Design review of a nanobody against the arabinose operon regulatory protein

The target is an arabinose operon regulatory protein from Eubacteriales, or possibly one domain of it.

Target sequence: MGTSNEYEQIFKRIISELQRCQDNYEEMLVLLLRHLLISFHRELTREHILKNEYLDHEMDNAVTFFRENYNQNINIDDYAASRGMSVSWFIRNFKKYTGSTPMQFIVGIRINNAQMLLETTTYSINEISKIVGYDNQLYFSRLFHKWKGYSPREYRKLRNKF

Starting nanobody, numbered sequentially along the chain: QVQLQESGGGLVQAGGSLRLTCALSERLDNSWVLGWFRQPPGKEREFVASLILLVGYKHYTDSVKGRFTISRDNAENTLYLQMNSLKTEDTAVYYCAATNRGRGWTVEDYDYWGQGTQVTVSS

Here is the predicted structure of the unmutated complex.
Amino acid sequence: MGTSNEYEQIFKRIISELQRCQDNYEEMLVLLLRHLLISFHRELTREHILKNEYLDHEMDNAVTFFRENYNQNINIDDYAASRGMSVSWFIRNFKKYTGSTPMQFIVGIRINNAQMLLETTTYSINEISKIVGYDNQLYFSRLFHKWKGYSPREYRKLRNKF
Amino acid sequence: QVQLQESGGGLVQAGGSLRLTCALSERLDNSWVLGWFRQPPGKEREFVASLILLVGYKHYTDSVKGRFTISRDNAENTLYLQMNSLKTEDTAVYYCAATNRGRGWTVEDYDYWGQGTQVTVSS
Repeated sequence: MGTSNEYEQIFKRIISELQRCQDNYEEMLVLLLRHLLISFHRELTREHILKNEYLDHEMDNAVTFFRENYNQNINIDDYAASRGMSVSWFIRNFKKYTGSTPMQFIVGIRINNAQMLLETTTYSINEISKIVGYDNQLYFSRLFHKWKGYSPREYRKLRNKF
Repeated sequence: QVQLQESGGGLVQAGGSLRLTCALSERLDNSWVLGWFRQPPGKEREFVASLILLVGYKHYTDSVKGRFTISRDNAENTLYLQMNSLKTEDTAVYYCAATNRGRGWTVEDYDYWGQGTQVTVSS
């Protein structure tokens, strides 16, 4: 709320104006009140900026962590706990920040990386599924089809047609 | 043509840490796969870790998961192996390796090798 000395000085001036009642003391009281309101606004604005910087920092940390570890088994509850966040708070704010839940975000990374591997390498579909974090090739193929509109095999054939 | 040179080996007590460095003679594009292998005393060379540059995929042998981290500094043309919580079983000559054939699972997959650096873990 600003410094205690600043507010104390303003209140002392207000009391002095009320005691002395010199010419235009009402106008001076309005000016002192306006000074106090501006000081409150500045303090609240500073706190809001700091809170937003913390939120952005934590969401950027999560994005970086998921991009670096997408192919591993990630427990969202454990991640949130490790950062001192509740799971519900983390999921809500992550979705606001990125547009996706944490799990949707991770799956998106996996599918995009699988697409790059299908386009540019000769790895088998089974190898690609394991590289991007799926032990079950059939599950991976169905998920890829859901996200891209083609199975991995169909996608590779379509790309190679040209 | 690409040349690899390991450094950073030495003697360390069990539970300690070492960071191995592999200097690459040239910058490798994302089509390459980089890896670390080791040869324990009296045994054949075995897989430790690989890094598929195209998608940032890191793979580790089970005995080192959670303790070792493979990484790359593209600006310095350098591959690293951070080894934490070392055990006497980790004693070996460590080799870095590279290939541009799109695989990186076995010794036979790699075309270019370093000369090795000794890591010794005492109890």

The site spans helices and loops. From the binder's CDR2, Val55 rests on target Asn113 and Leu117, Tyr57 on Asn71 and Ile131, and Ile52 on Tyr123. From CDR3, Arg103 and Trp105 meet target Tyr123 and Glu127. All structures and binding effects here are computed, and none has been tested experimentally. Each variant is built from and compared with the best design so far, called the reference.

Ile52Leu/His59Leu changes a CDR2 residue lying on target Tyr123 and another with no steady contact. With this variant, binding is expected to decrease relative to the reference. No reliable pose emerges, so contacts cannot explain the loss.

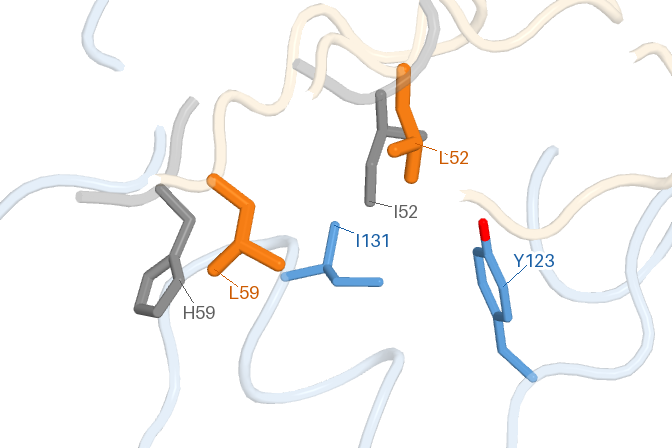
Ile52Leu/His59Leu near target Tyr123 and Ile131, with old side chains gray, new ones orange and target residues blue. Dashes in these pictures mark polar contacts in a single prediction; the text goes by what most predictions agree on, which may be fewer bonds.

His59Leu/Val107Ile alters positions in CDR2 and CDR3 that have no lasting contact with the target. When the pair enters the reference, predicted binding holds about steady. Neither new side chain engages the target, which may explain the indifference, and the reference stands.

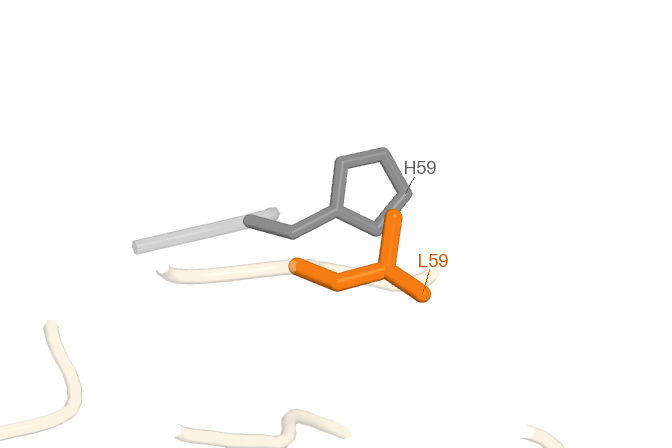
His59Leu, with no target residue near enough to draw.

Ile52Thr/Leu54Thr replaces the isoleucine on target Tyr123 and a leucine that grazes target Met116, Leu117, Thr120 and Thr121. These mutations are expected to weaken the complex. The binder's placement becomes uncertain, though small polar threonines plausibly suit this partly hydrophobic surface less well.

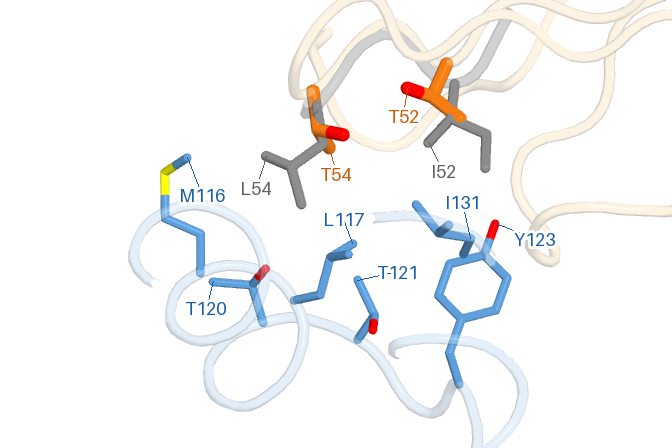
Ile52Thr/Leu54Thr laid onto the reference pose, near target Met116, Leu117 and Tyr123.

Ile52Leu/His59Leu/Thr99Val repeats the first pair and adds a mutation in CDR3. Of the old residues, only Ile52 steadily touches the target, at Tyr123. Modeled binding moves upward, and this becomes the reference. Leu52 stays on target Tyr123, while Leu59 and Val99 make no stable contact. Since the pair alone lost ground, Thr99Val makes the difference in this background, perhaps by supporting the base of CDR3.

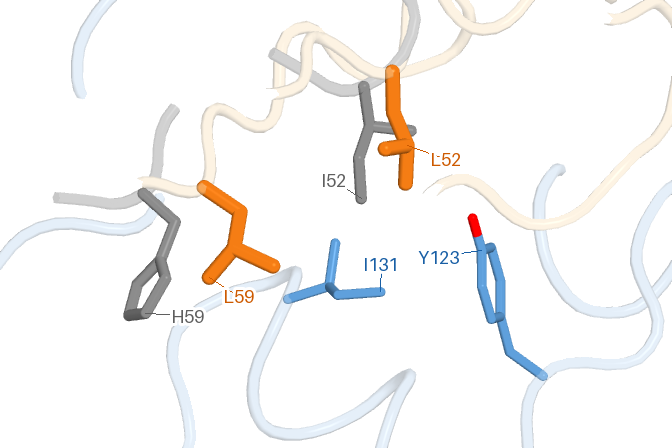
Ile52Leu/His59Leu beside target Tyr123 and Ile131.

Leu52Val/Val107Ile shortens the side chain on target Tyr123 and enlarges a CDR3 residue outside the interface. Binding is expected to increase, and both mutations are carried forward. Val52 only brushes Tyr123 and Ile107 finds no steady partner, so the contacts leave this gain unexplained.

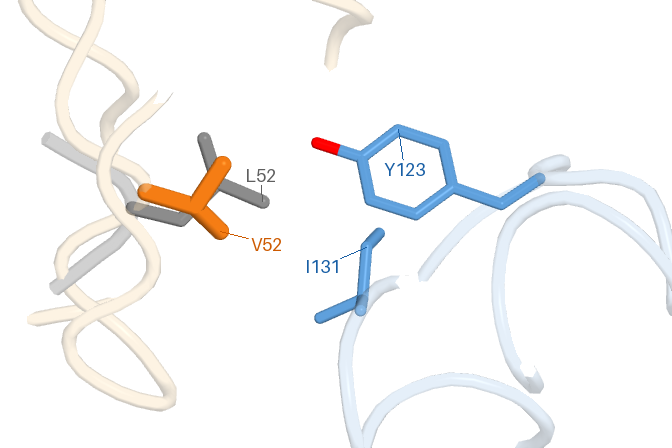
Leu52Val beside target Tyr123 and Ile131.

Leu54Val/Tyr57Phe trims a CDR2 leucine now resting on target Met116 and Leu117, and removes the hydroxyl from the ring on target Ile131. With these in place, predicted binding declines. Val54 contacts Leu117 and Thr120, Phe57 stays on Ile131, and the backbone hydrogen bond to target Tyr123 passes from binder Gly102 to Arg103. Losing hydrophobic contact with Met116 may contribute, but neither mutation is isolated.

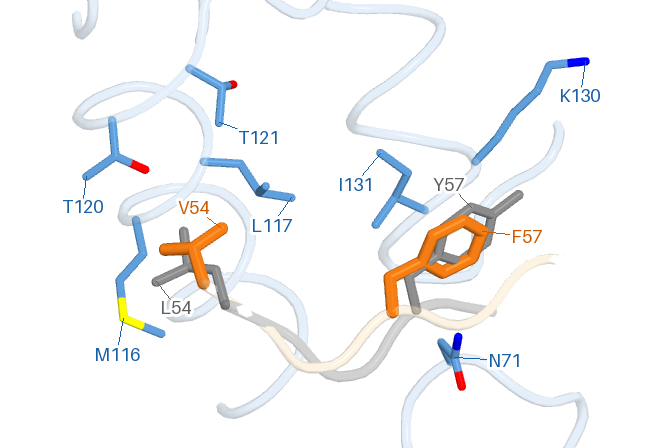
Leu54Val/Tyr57Phe among target Met116, Leu117, Thr120 and Ile131.

Trp32Tyr/Tyr57Ala changes a CDR1 residue with no steady contact and cuts the ring on target Ile131 back to a methyl group. The pair is expected to strengthen the complex greatly, giving a new reference. Ala57 still touches Ile131. Binder Val55 gains a backbone hydrogen bond to target Asn113 and packing against Met116, and binder Lys58 bonds to the backbone of target Glu68, although Leu54 leaves target Leu117. Removing the ring may let CDR2 sit closer, but Trp32Tyr could share the credit.

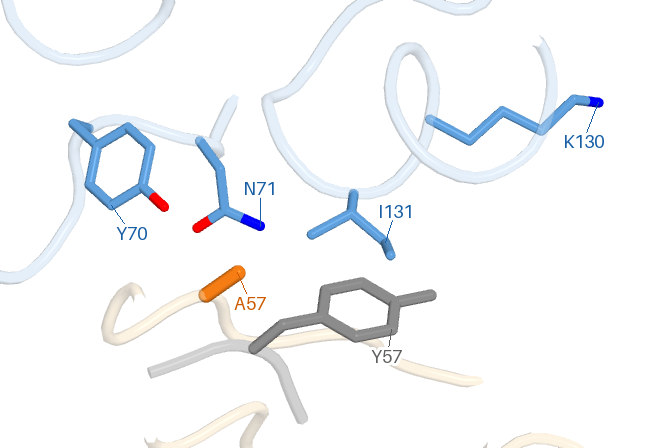
Tyr57Ala among target Tyr70, Asn71, Lys130 and Ile131.

Leu54Met/Val55Ile/Leu59Asn acts along CDR2, where Leu54 lies on target Met116 and Leu59 now reaches target Ile131. Val55 sits against target Asn113, Met116 and Leu117, with backbone hydrogen bonds to Tyr70 and Asn113. Per the model, binding moves sharply downward. Met54 adds contact with target Thr120, but Ile55 loses Met116 and the Asn113 bond, and Asn59 only skims target Asn71 and Ile131. Extra bulk at 55 and polarity at 59 may both unseat the loop.

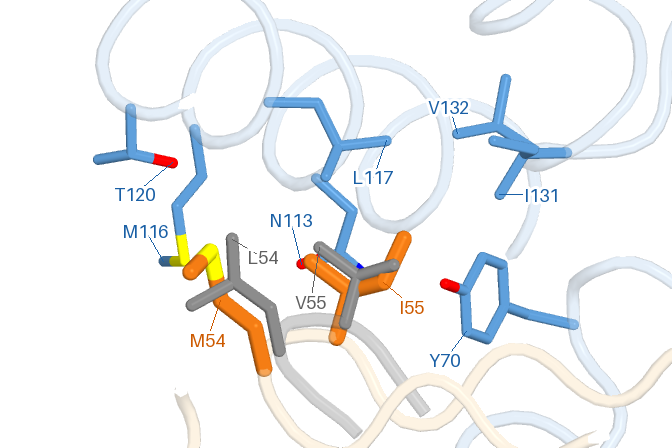
Leu54Met/Val55Ile among target Tyr70, Asn113, Met116, Leu117 and Thr120.

Val55Ile/Lys58Arg/Leu59Arg changes the same valine and the leucine on target Ile131, along with the lysine that bonds to target Glu68 and, through its backbone, Asn71 and Gln72. Binding is expected to decrease greatly. Arg58 preserves the lysine's bonds, but Ile55 again loses the bond to target Asn113, and Arg59 has no steady partner. Binder Ala57 and Trp105 also come off target Ile131 and Tyr123, respectively. Positions 55 and 59 again seem the likelier causes.

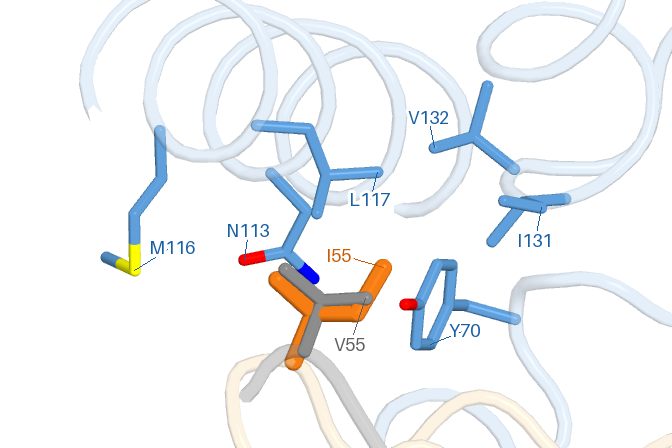
Val55Ile among target Tyr70, Asn113, Met116 and Leu117.

Leu54Arg/Gly102Asp puts charges in place of the leucine on target Met116 and the CDR3 glycine whose backbone bonds to target Tyr123. When they are introduced, predicted binding declines steeply. There is no dependable pose to inspect. A charge on the hydrophobic patch could be costly, as could an acid near target Glu127.

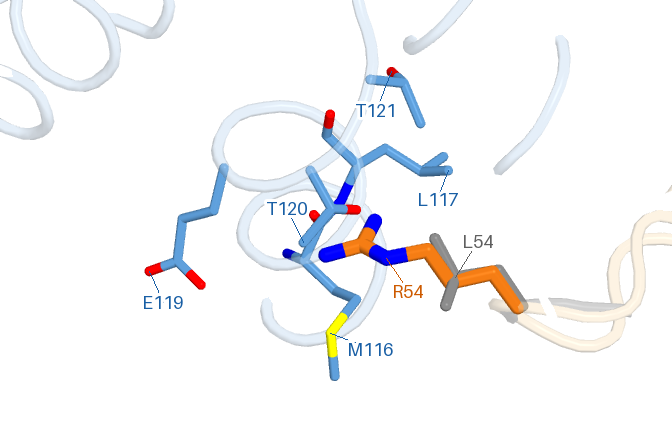
Leu54Arg laid onto the reference pose, near target Met116, Leu117, Glu119 and Thr120.

Gly102Ser/Arg103Ile changes that glycine and the neighboring arginine, which lies against target Tyr123 and forms a salt bridge with Glu127. The mutations are expected to weaken the complex. Ser102 keeps the backbone bond and Ile103 touches both target residues, but the salt bridge is gone. Binder Trp105 also loses its hold on target Tyr123, Glu127 and Ile131, suggesting that the arginine helps position the loop.

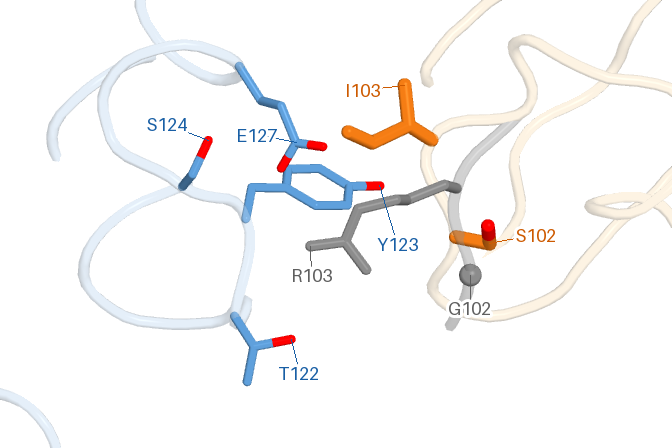
Gly102Ser/Arg103Ile beside target Thr122, Tyr123, Ser124 and Glu127.

Leu54Ile/Arg103Ala reshapes the side chain on target Met116 and truncates the arginine paired with target Glu127. Computed binding moves downward. Ile54 keeps Met116, whereas Ala103 hardly reaches target Tyr123 or Glu127, and binder Trp105 loses its Tyr123 packing and Glu127 bond. These losses point toward the missing arginine, without isolating it.

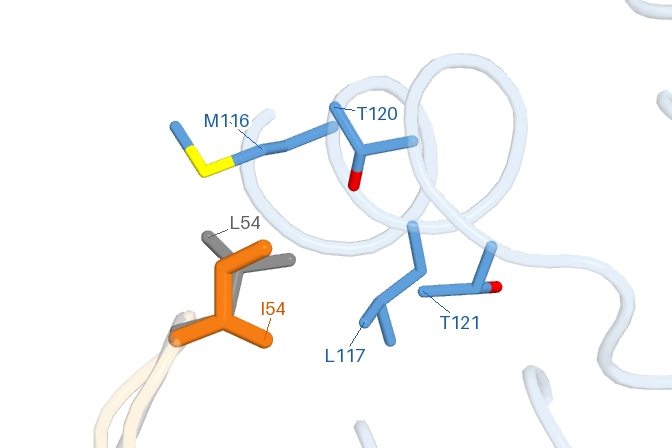
Leu54Ile beside target Met116, Leu117, Thr120 and Thr121.

Leu59Asp/Arg103Asp/Trp105Phe replaces the leucine on target Ile131, the salt-bridging arginine, and the tryptophan that spans target Tyr123 and Ile131 while bonding to Glu127. Binding is expected to fall far below the reference. The binder cannot be placed with confidence. Chemically, Asp103 could repel Glu127, Asp59 is a poor partner for isoleucine, and phenylalanine lacks tryptophan's hydrogen bond donor.

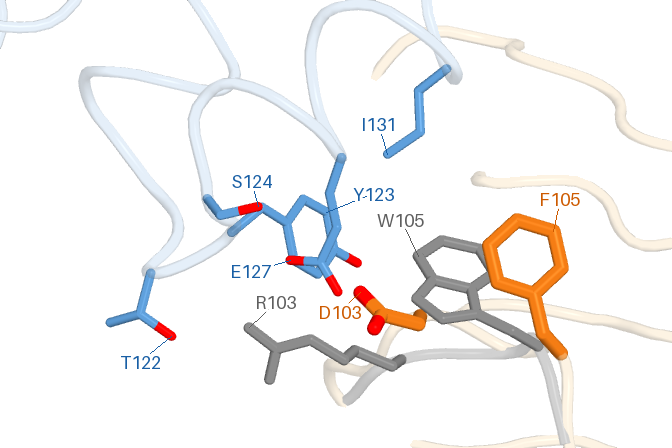
Arg103Asp/Trp105Phe laid onto the reference pose, near target Tyr123, Glu127 and Ile131.

Ala57Ser/Trp105Gln adds a hydroxyl to the alanine on target Ile131 and swaps the ring on target Tyr123 and Ile131 for an amide. With these mutations, predicted binding declines. Ser57 hydrogen bonds to target Tyr70 and the Ile131 backbone, but Gln105 merely grazes target Glu127. Binder Val55 loses target Met116, and Lys58 its bond to target Glu68. The new polar bonds apparently do not repay the lost contacts.

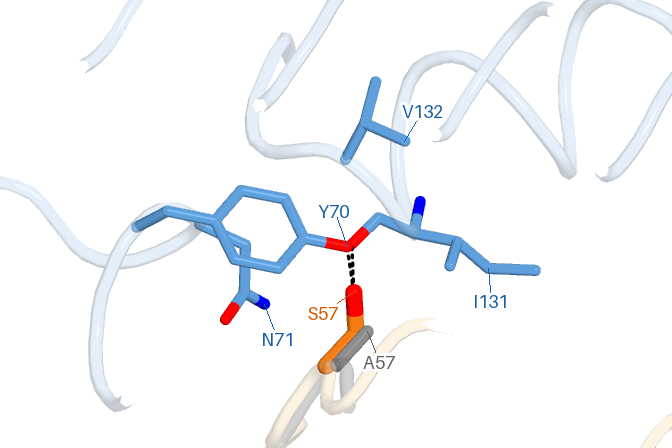
Ala57Ser among target Tyr70, Asn71, Ile131 and Val132.

Leu54Tyr/Val55Tyr places aromatic rings at the CDR2 positions that cover target Asn113, Met116 and Leu117. The pair is expected to weaken the complex severely. No trustworthy pose results, but the rings may be too large for a spot where the binder's backbone approaches closely.

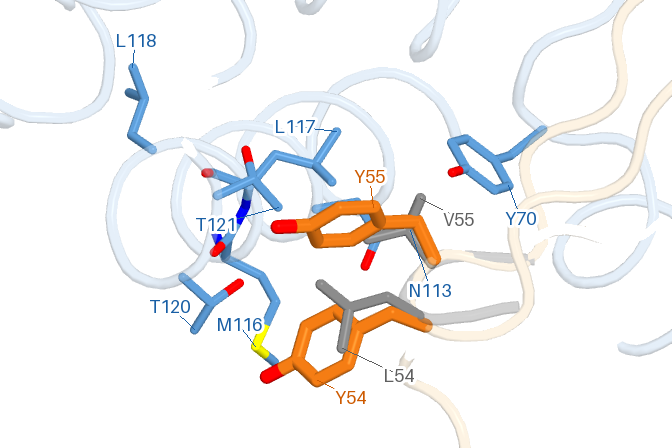
Leu54Tyr/Val55Tyr laid onto the reference pose, near target Tyr70, Asn113, Met116 and Leu117.

Gly56Ile/Arg103Tyr changes a CDR2 glycine lightly touching target Glu68 and Tyr70, and the arginine on target Tyr123 and Glu127. Per the model, binding moves downward. Ile56 only brushes Tyr70, while Tyr103 hydrogen bonds to target Thr122 and lies against Tyr123. That probably fails to offset the lost salt bridge and the lost packing of binder Val55 on target Met116 and Trp105 on Tyr123.

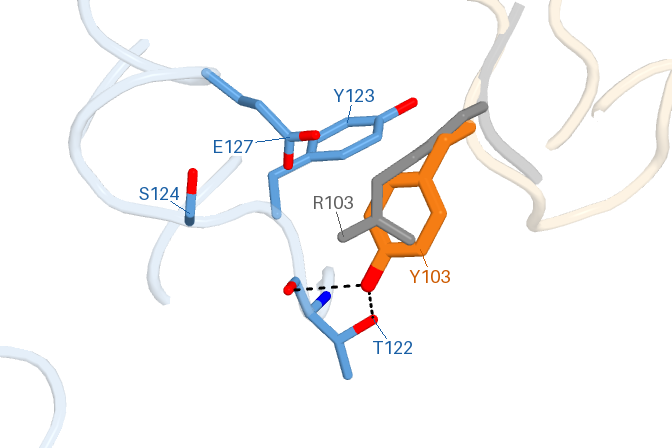
Arg103Tyr beside target Thr122, Tyr123, Ser124 and Glu127.

The best design overall carries Trp32Tyr/Ile52Val/Tyr57Ala/His59Leu/Thr99Val/Val107Ile. It is predicted to bind far better than the starting nanobody, with a confidently modeled interface.

Final sequence: QVQLQESGGGLVQAGGSLRLTCALSERLDNSYVLGWFRQPPGKEREFVASLVLLVGAKLYTDSVKGRFTISRDNAENTLYLQMNSLKTEDTAVYYCAAVNRGRGWTIEDYDYWGQGTQVTVSS

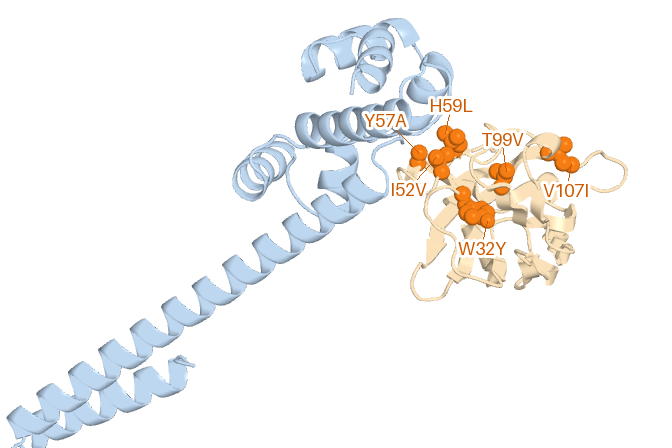
The whole final complex, with the target pale blue, the binder pale orange and side chains that differ from the start as orange spheres.

The predictions favor a compact CDR2 lying close to the target. Leu54 covers target Met116, and Val55 fits against Asn113, Met116 and Leu117 while its backbone bonds to Tyr70 and Asn113. A small Ala57 and a hydrophobic Leu59 share target Ile131. Binder Lys58 bonds to target Glu68, Asn71 and Gln72, and framework Tyr60 rests on Gln72. In CDR3, they favor the Gly102 backbone bond to target Tyr123, a positive Arg103 opposite target Glu127, and Trp105, which offers both a broad ring and a hydrogen bond donor. Binder Val99 is favored despite making no steady contact.

They disfavor variants with side chains larger than valine at binder position 55, polar or charged residues at 54 or 59, or replacements for Arg103 or Trp105. Those mutations all came in combination with others, so each individual preference remains an inference.